# Interface replacements in a minibinder for Max-like protein X

The starting design was a minibinder of 85 residues, modelled with its three helices lying against a largely helical surface of Max-like protein X from Rhabditida.

Target sequence, possibly a single domain: MNTNGGSAQSIDKKKETHLRCERQRREAINNGYNELRELLPQSMSSLGCKTTNASILFRSSDYIQQLTAKLENQEEELSKLRSKVAALQMIASEYENLSMENYPQLEESRDQQALIRLLEMVFESFKKDVDTSDYEKLTKTLLAWVEKLDYKSISIEALAHLYTTNA

Starting binder sequence: MDLLQELLRKLAKILREGKENGEPLKDALNEIFDTLFDFFGMLMAEFSNVFSEDFLDRVKKKFKKRWSKYIEAVFEIAEELEEDN

Backbone model:
């Protein structure tokens, strides 16, 4: 039973190694397609066609293009909104110069004054509604105060008051 | 992420730990101020990119001084009411 130096066994081991590596590679590729399929929205998967790996690639490419277009549109809209805010800030500054400037509190931008006004509004609201006499009263009133505080509306009001209060 | 829910969680933690550790109420109120200031400062920064750290530090110091005076006044009044015989 002496065959020449394990040459036949060595070839069989190399062939087995190739087959195992190829199966692992195919499994990894299939797992990748499954992950892409799970990321696609349901509306893109209900076309009534068989779901093939090629179909998954085309749908994924289309979805990425849709997301990219949405992102670009959102960035353009943000740029338009920032330009509008800047223009409104310039108009508000012109009205401030025409209106009587009674007392400059700070030599700072109108956005900085809006933050100070927001903090004053919050501070006065805190003093009115929050009971600081002990831990139980503080806990009850502070958490209730935070929950009812419409911080987004107060922030917008503080900005709007400085920029566009008179039509 | 919900900014309001995170704020509530931070404030509840300050109050719970302060009460459990016997922390003076004044110290807990100072921590609450820092938390509220950071929250509203960060909120306003989302609407503007004008705020520098130097500006925020100056404003924080001004309002912390007013906060401290208010808290001291509240505790002073409470002491007077307790000792009014």
């Amino acid at each position: 039973m002496n065959t020449n130096g394990g040459s036949a066994q060595s070839i069989d081991k190399k062939k087995e190694t190739h087959l195992r590596c190829e199966r692992q590679r195919r499994e990894a590729i299939n797992n990748g397609y499954n992950e892409l399929r799970e990321l696609l929205p349901q509306s893109m998967s209900s076309l009534g066609c068989k779901t093939t790996n090629a179909s998954i690639l085309f749908r994924s490419s289309d979805y990425i293009q849709q997301l990219t277009a949405k992102l670009e549109n959102q960035e353009e809209e943000l740029s338009k909104l920032r330009s509008k805010v800047a223009a409104l800030q310039m108009i508000a500054s012109e009205y401030e110069n025409l209106s009587m400037e009674n007392y400059p509190q700070l030599e700072e931008s109108r956005d900085q004054q809006a933050l100070i006004r927001l903090l004053e509004m919050v501070f006065e609201s805190f003093k009115k509604d929050v009971d600081t006499s002990d831990y139980e009263k503080l806990t009850k009133t502070l958490l209730a105060w935070v929950e009812k505080l419409d911080y987004k509306s107060i922030s917008i009001e503080a900005l709007a008051h400085l920029y566009t209060t008179n039509a | 992420m919900d900014l309001l829910q995170e704020l509530l969680r931070k404030l509840a933690k300050i109050l719970r730990e302060g009460k459990e550790n016997g922390e003076p109420l004044k110290d807990a109120l100072n921590e609450i101020f820092d938390t509220l200031f950071d929250f509203f400062g960060m909120l306003m920064a989302e609407f503007s990119n004008v705020f520098s750290e130097d500006f925020l530090d100056r404003v924080k110091k001004k309002f912390k001084k007013r906060w401290s005076k208010y808290i001291e006044a509240v505790f002073e009044i409470a002491e007077e009411l307790e000792e009014d015989n």

Binder helix 1 ran along the target from Y135 to Y151. Helix 2 covered hydrophobic target residues including L118, V122 and L142, while the following loop and helix 3 met the target between D111 and K127.

All structures and effects on binding described here came from computation, not experiment. Each step modified the baseline, the best design up to that point.

## Step 1: I32V, F55E, F63A

Binder I32 rested on target L142, F55 on target Q112 and L115, and F63 on target L119 and E120. Our model estimated that replacing them left binding about the same, so the baseline stayed.

V32 kept its contact, while E55 and A63 only grazed the target. New packing elsewhere, including binder F33 on target F126, may have compensated.

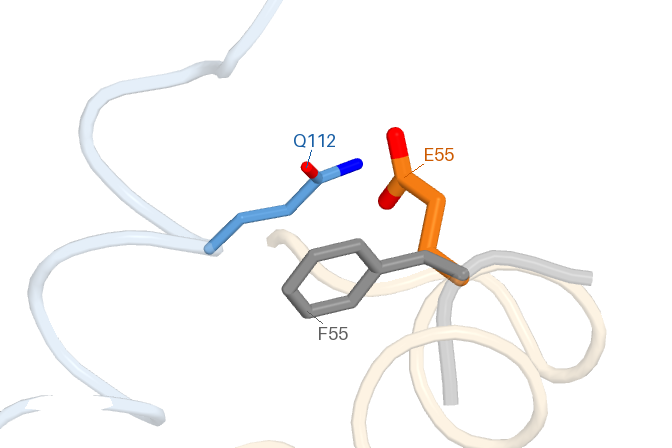
F55E beside target Q112, with the old side chain gray, the new one orange and the target blue. Here and below, any dashes link polar atoms that lie close in one sampled model; only those that persist from model to model count as bonds in the text.

## Step 2: L11I, V50S, F63Y

Binder L11 touched target L142, V50 had no steady partner, and F63 lay on target L119 and E120. Model output for these replacements indicated essentially unaltered binding, and none was kept.

I11 still met target L142, and S50 made a backbone hydrogen bond to target Q112. Y63 stayed on target L119 and hydrogen-bonded to target E120. Exposed hydrogen bonds compete with water, which may have limited their value.

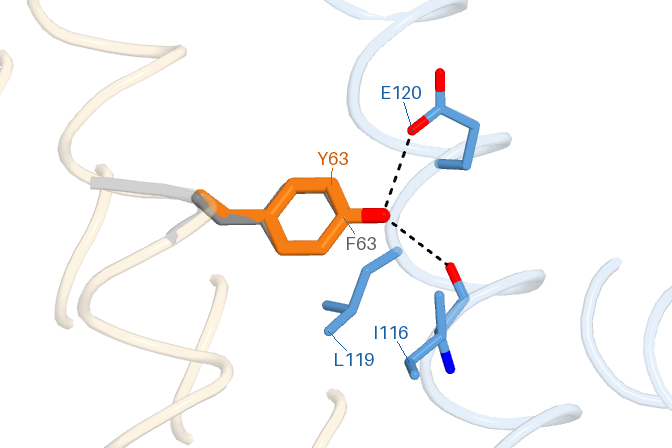
F63Y with target I116, L119 and E120.

## Step 3: L11E, L15A, F63L

In helix 1, L11 contacted target L142, and L15 sat among target Y135, L138 and T139. Binder F63 covered target L119 and E120. Against the baseline, the variant was predicted to lose heavily on binding and was discarded.

No reliable pose emerged, so its contacts were unknown. Adding a charge while shrinking a neighboring leucine plausibly spoiled the hydrophobic face of helix 1.

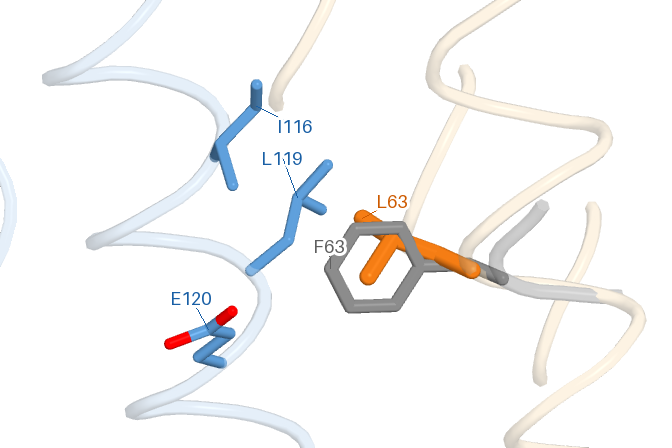
F63L laid onto the baseline pose, near target I116, L119 and E120.

## Step 4: L43V, S48T, F63A

Binder L43 leaned on target Y151, S48 on target D111, and F63 on target L119 and E120. Our model estimated no real change in binding, and the baseline stood.

V43 and T48 kept the same partners. A63 had no steady contact, and binder R66 left target F123, suggesting that this part of helix 3 tolerated looser packing.

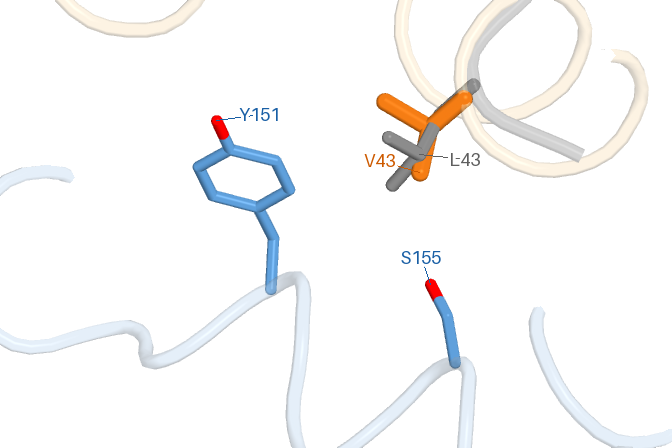
L43V with target Y151 and S155.

## Step 5: L11E, I32V, S48A

Binder L11 and I32 converged on target L142, while S48 touched target D111. Model output for this set showed impaired binding, and it was dropped.

All three positions retained their partners, so lost contacts did not explain the result. A likely cost was holding charged glutamate against target L142, where leucine and isoleucine had both been tolerated.

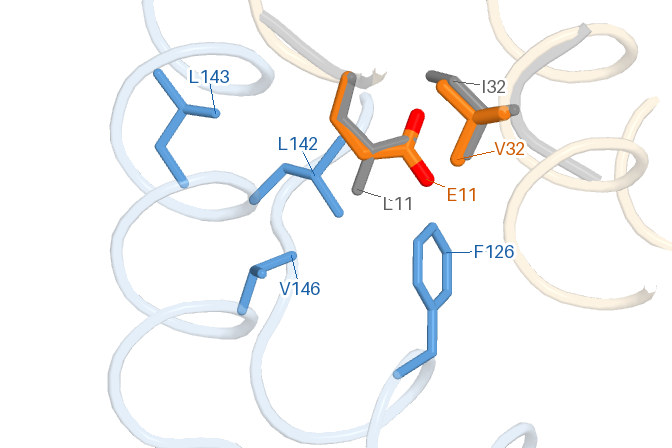
L11E and I32V among target F126, L142, L143 and V146.

## Step 6: L29H, F39S, F40M

Binder L29 met target T132 and L138, and F39 met target Y151. F40 nestled among target L118, V122, L149 and Y151. Against the baseline, these replacements were a predicted loss on binding and were not kept.

H29 preserved its contacts, but S39 only brushed target Y151, and M40 touched just target L119 and Y151. Removing the adjacent rings probably left this hydrophobic patch less well filled.

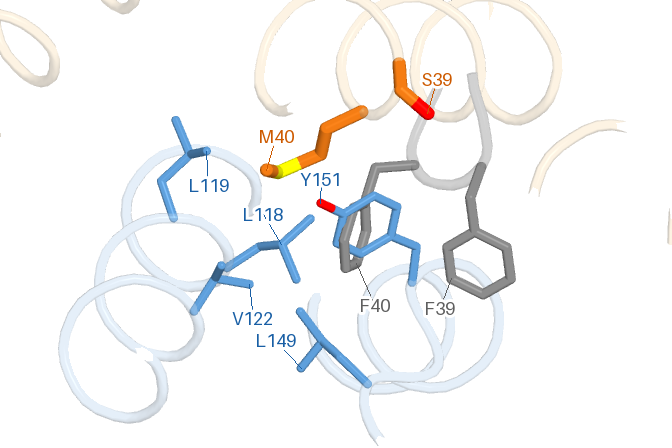
F40M and F39S with target L118, L119, V122, L149 and Y151.

## Step 7: F37Y, F51L, F63A

Binder F37 and F63 shared target L119, with F63 also on target E120. F51 spanned target D111, Q112 and L115. Our model estimated that the replacements diminished binding, so the baseline remained.

The pose shifted. Y37 held its contact, L51 lost target L115, and A63 disengaged. Since F63A had appeared in two ties, the smaller residue at 51 or the added hydroxyl at 37 seemed the likelier cause.

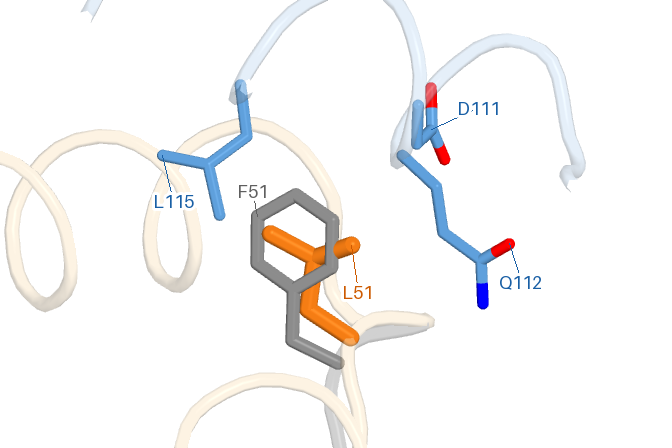
F51L beside target D111, Q112 and L115.

## Step 8: L4K, R66K, A78I

Binder L4 lay against target V146 and Y151, R66 touched target F123, and A78 had no steady partner. Model output for this combination showed improved binding, and it became the baseline.

K4 hydrogen-bonded to the backbone of target E147 and L149 while packing against target E147 and Y151. K66 stayed on target F123, I78 reached target S133, and binder I71 gained target T132. Lysine's amine suits exposed backbone carbonyls, and isoleucine offers more surface than alanine, so either could have helped.

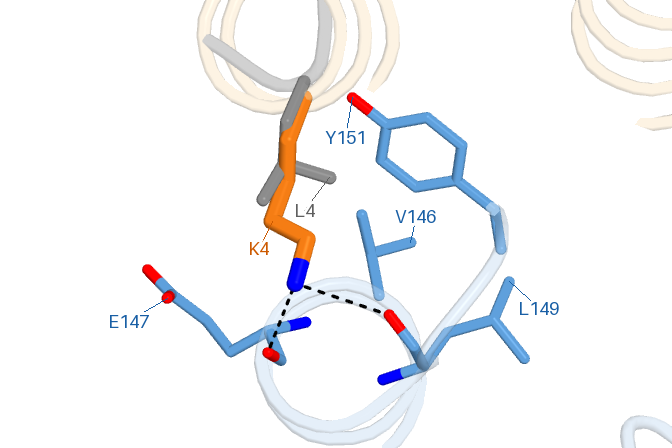
L4K with target V146, E147, L149 and Y151.

## Step 9: L43V, S48T, W67F

Binder L43 contacted target Y151, S48 contacted target D111, and W67 bridged target F123 and F126. Against the baseline, this set was predicted to win on binding and was carried forward.

V43 and T48 kept their partners, and F67 rested on target F126 alone. Binder Y70 picked up target F123, and F47 reached target I156. The smaller ring may have let its neighbors settle. The tie in step 4 hinted at a role for W67F, though no variant isolated it.

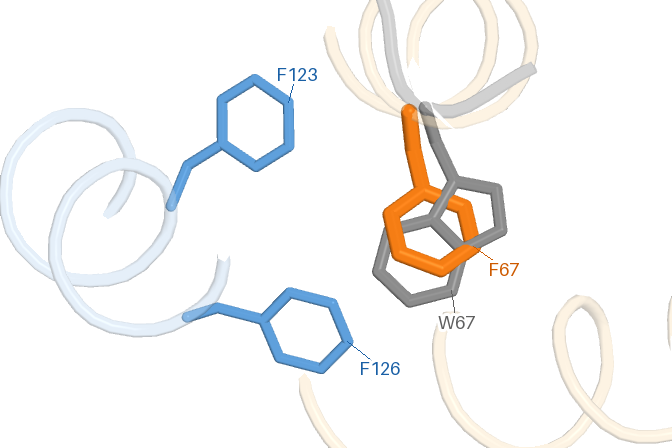
W67F beside target F123 and F126.

## Step 10: E23D, L25A, F55L

Binder E23 made a backbone hydrogen bond to target Y135, and L25 covered target D134 and Y135. F55 now met target Q112, L115 and I116. Our model estimated that the replacements sharply diminished binding, and they were discarded.

D23 kept the bond, but A25 lost target D134 and L55 had no steady contact. Because F55E had been tolerated in step 1, trimming L25, or loosening both patches together, may have mattered more than losing that ring alone.

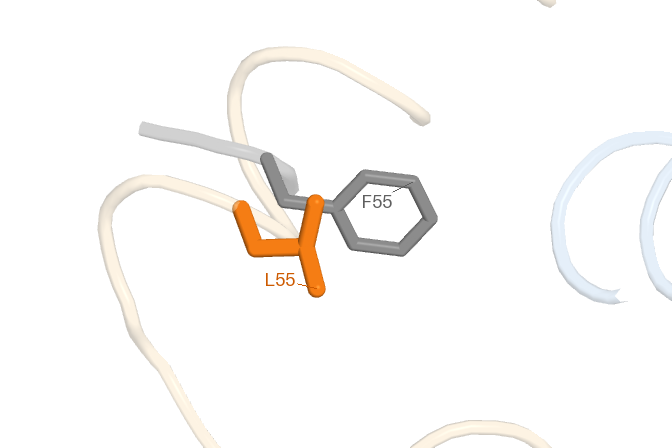
F55L, with no target residue near enough to be drawn.

## Step 11: L15F, E23R, F40M

Binder L15 touched target L138 and T139, E23 had its backbone bond to target Y135, and F40 met target L118, V122 and L149. Model output here indicated impaired binding, leaving the baseline in place.

R23 retained the bond. F15 spread onto target L142 and L143, while binder L8 lost target L143 and E147, which suggested crowding. M40 again failed to reach target L149.

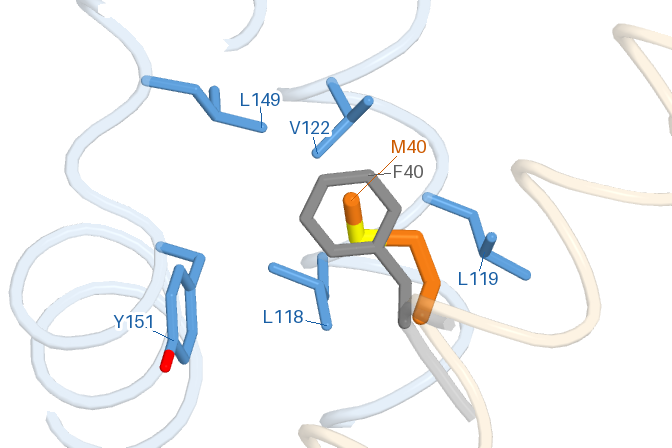
F40M among target L118, L119, V122, L149 and Y151.

## Step 12: L8R, L29M, F51A

Binder L8 lay on target L143, V146 and E147, L29 on target T132 and L138, and F51 on target D111, Q112 and L115. Against the baseline, the variant was expected to lose on binding and was set aside.

R8 formed a salt bridge with target E147 but left target V146. M29 added target F126, and A51 had no steady partner. The new contacts apparently did not repay the lost packing.

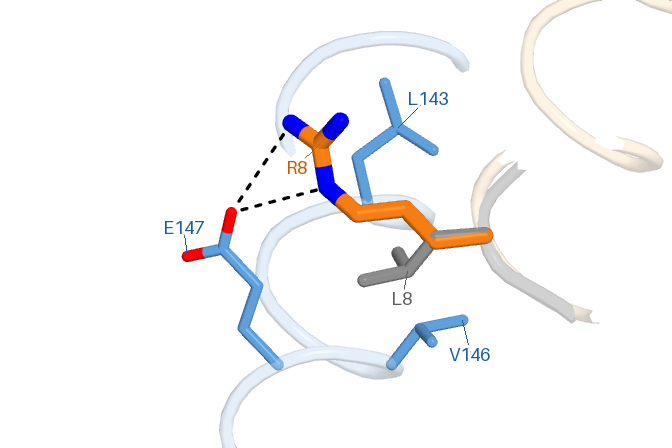
L8R with target L143, V146 and E147.

## Step 13: K4E, P24K, F51A

Binder K4 bonded to the backbone of target E147 and L149, P24 grazed target Y135, and F51 covered target D111, Q112 and L115. Our model estimated weaker binding after these replacements, and none was kept.

E4 made only glancing contact, K24 remained marginal, and A51 again disengaged. A carboxylate cannot donate lysine's hydrogen bonds and may have been repelled by target E147, although the missing F51 ring could also explain the loss.

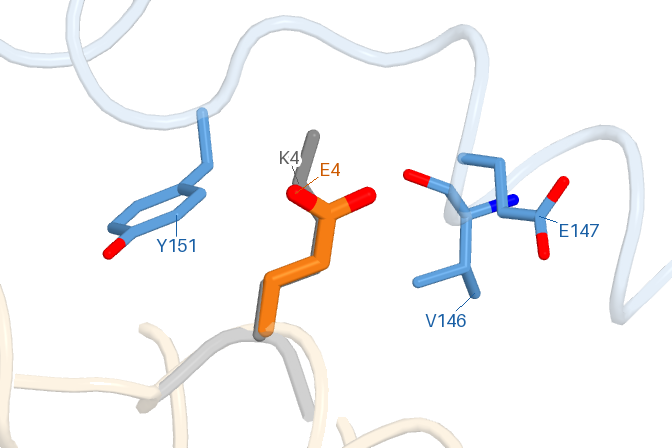
K4E near target V146, E147 and Y151.

## Step 14: L15K, F55I, F63W

Binder L15 sat on target L138 and T139, F55 on target Q112, L115 and I116, and F63 on target I116, L119 and E120. Model output for the variant showed impaired binding, so the baseline held.

The pose moved, and binder K4 lost its bonds to the target backbone. K15 touched only target Y135, I55 only target Q112, and W63 exchanged target I116 for F123. A charge at position 15 may have displaced helix 1.

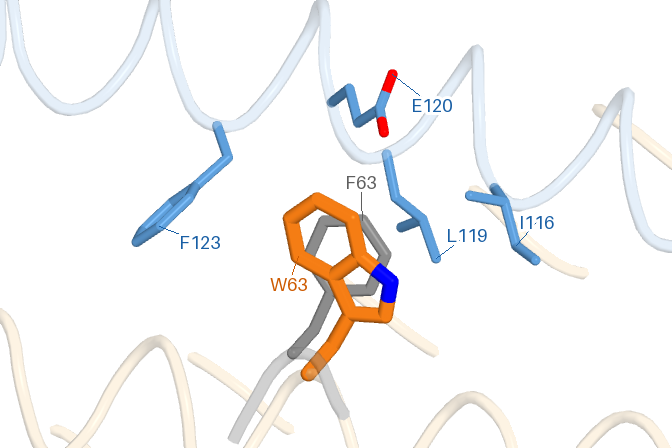
F63W with target I116, L119, E120 and F123.

## Step 15: E23Y, F39Y, N49A

Binder E23 had its backbone bond to target Y135, F39 rested on target Y151, and N49 skimmed target D111. Against the baseline, this set was a predicted loss on binding and was dropped.

Y23 and Y39 kept those interactions, and A49 made a backbone hydrogen bond to target D111. Binder F47 left target I156, but the contacts offered no clear explanation.

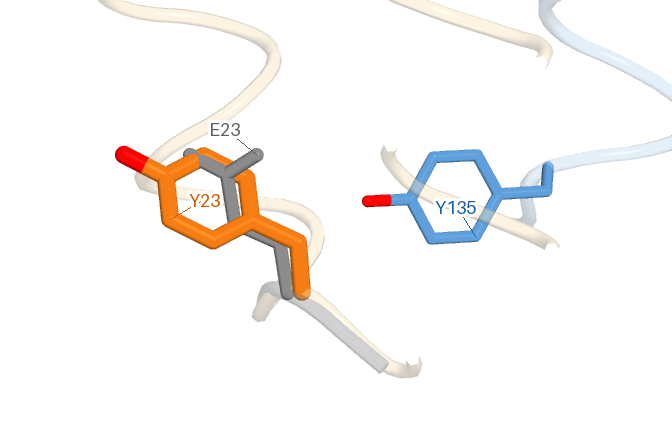
E23Y beside target Y135.

## Final design

The best design came from step 9 and carried L4K, L43V, S48T, R66K, W67F and A78I. It had a confidently modelled interface and was predicted to bind far better than the start.

Final binder sequence: MDLKQELLRKLAKILREGKENGEPLKDALNEIFDTLFDFFGMVMAEFTNVFSEDFLDRVKKKFKKKFSKYIEAVFEIIEELEEDN

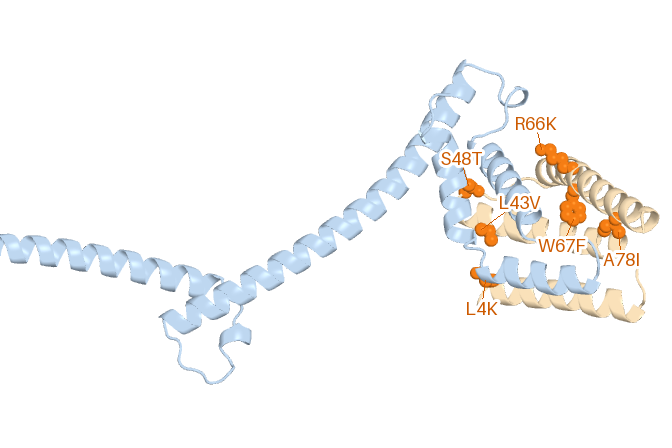
The final complex, with the target pale blue, the binder pale orange and side chains that differ from the start as orange spheres.

## What this target wants from a binder

The predictions favored a broad hydrophobic face. Aliphatic binder residues at 8, 11, 15, 25 and 32 covered the target from D134 to E147, while phenylalanines at 39, 40 and 51 served the patches around target Y151, V122 and L115. At the edges, they favored a set combining lysine at 4, for the target backbone, with isoleucine at 78 and lysine at 66. Phenylalanine at 67 was favored together with valine at 43 and threonine at 48. Binder position 63 tolerated both alanine and tyrosine.

Because replacements came in groups, the cautions remained inferences. The predictions disfavored variants with charges at binder positions 8, 11 or 15, an acid at 4, alanine or phenylalanine at 15, methionine at 40, or smaller side chains at 25 or 51.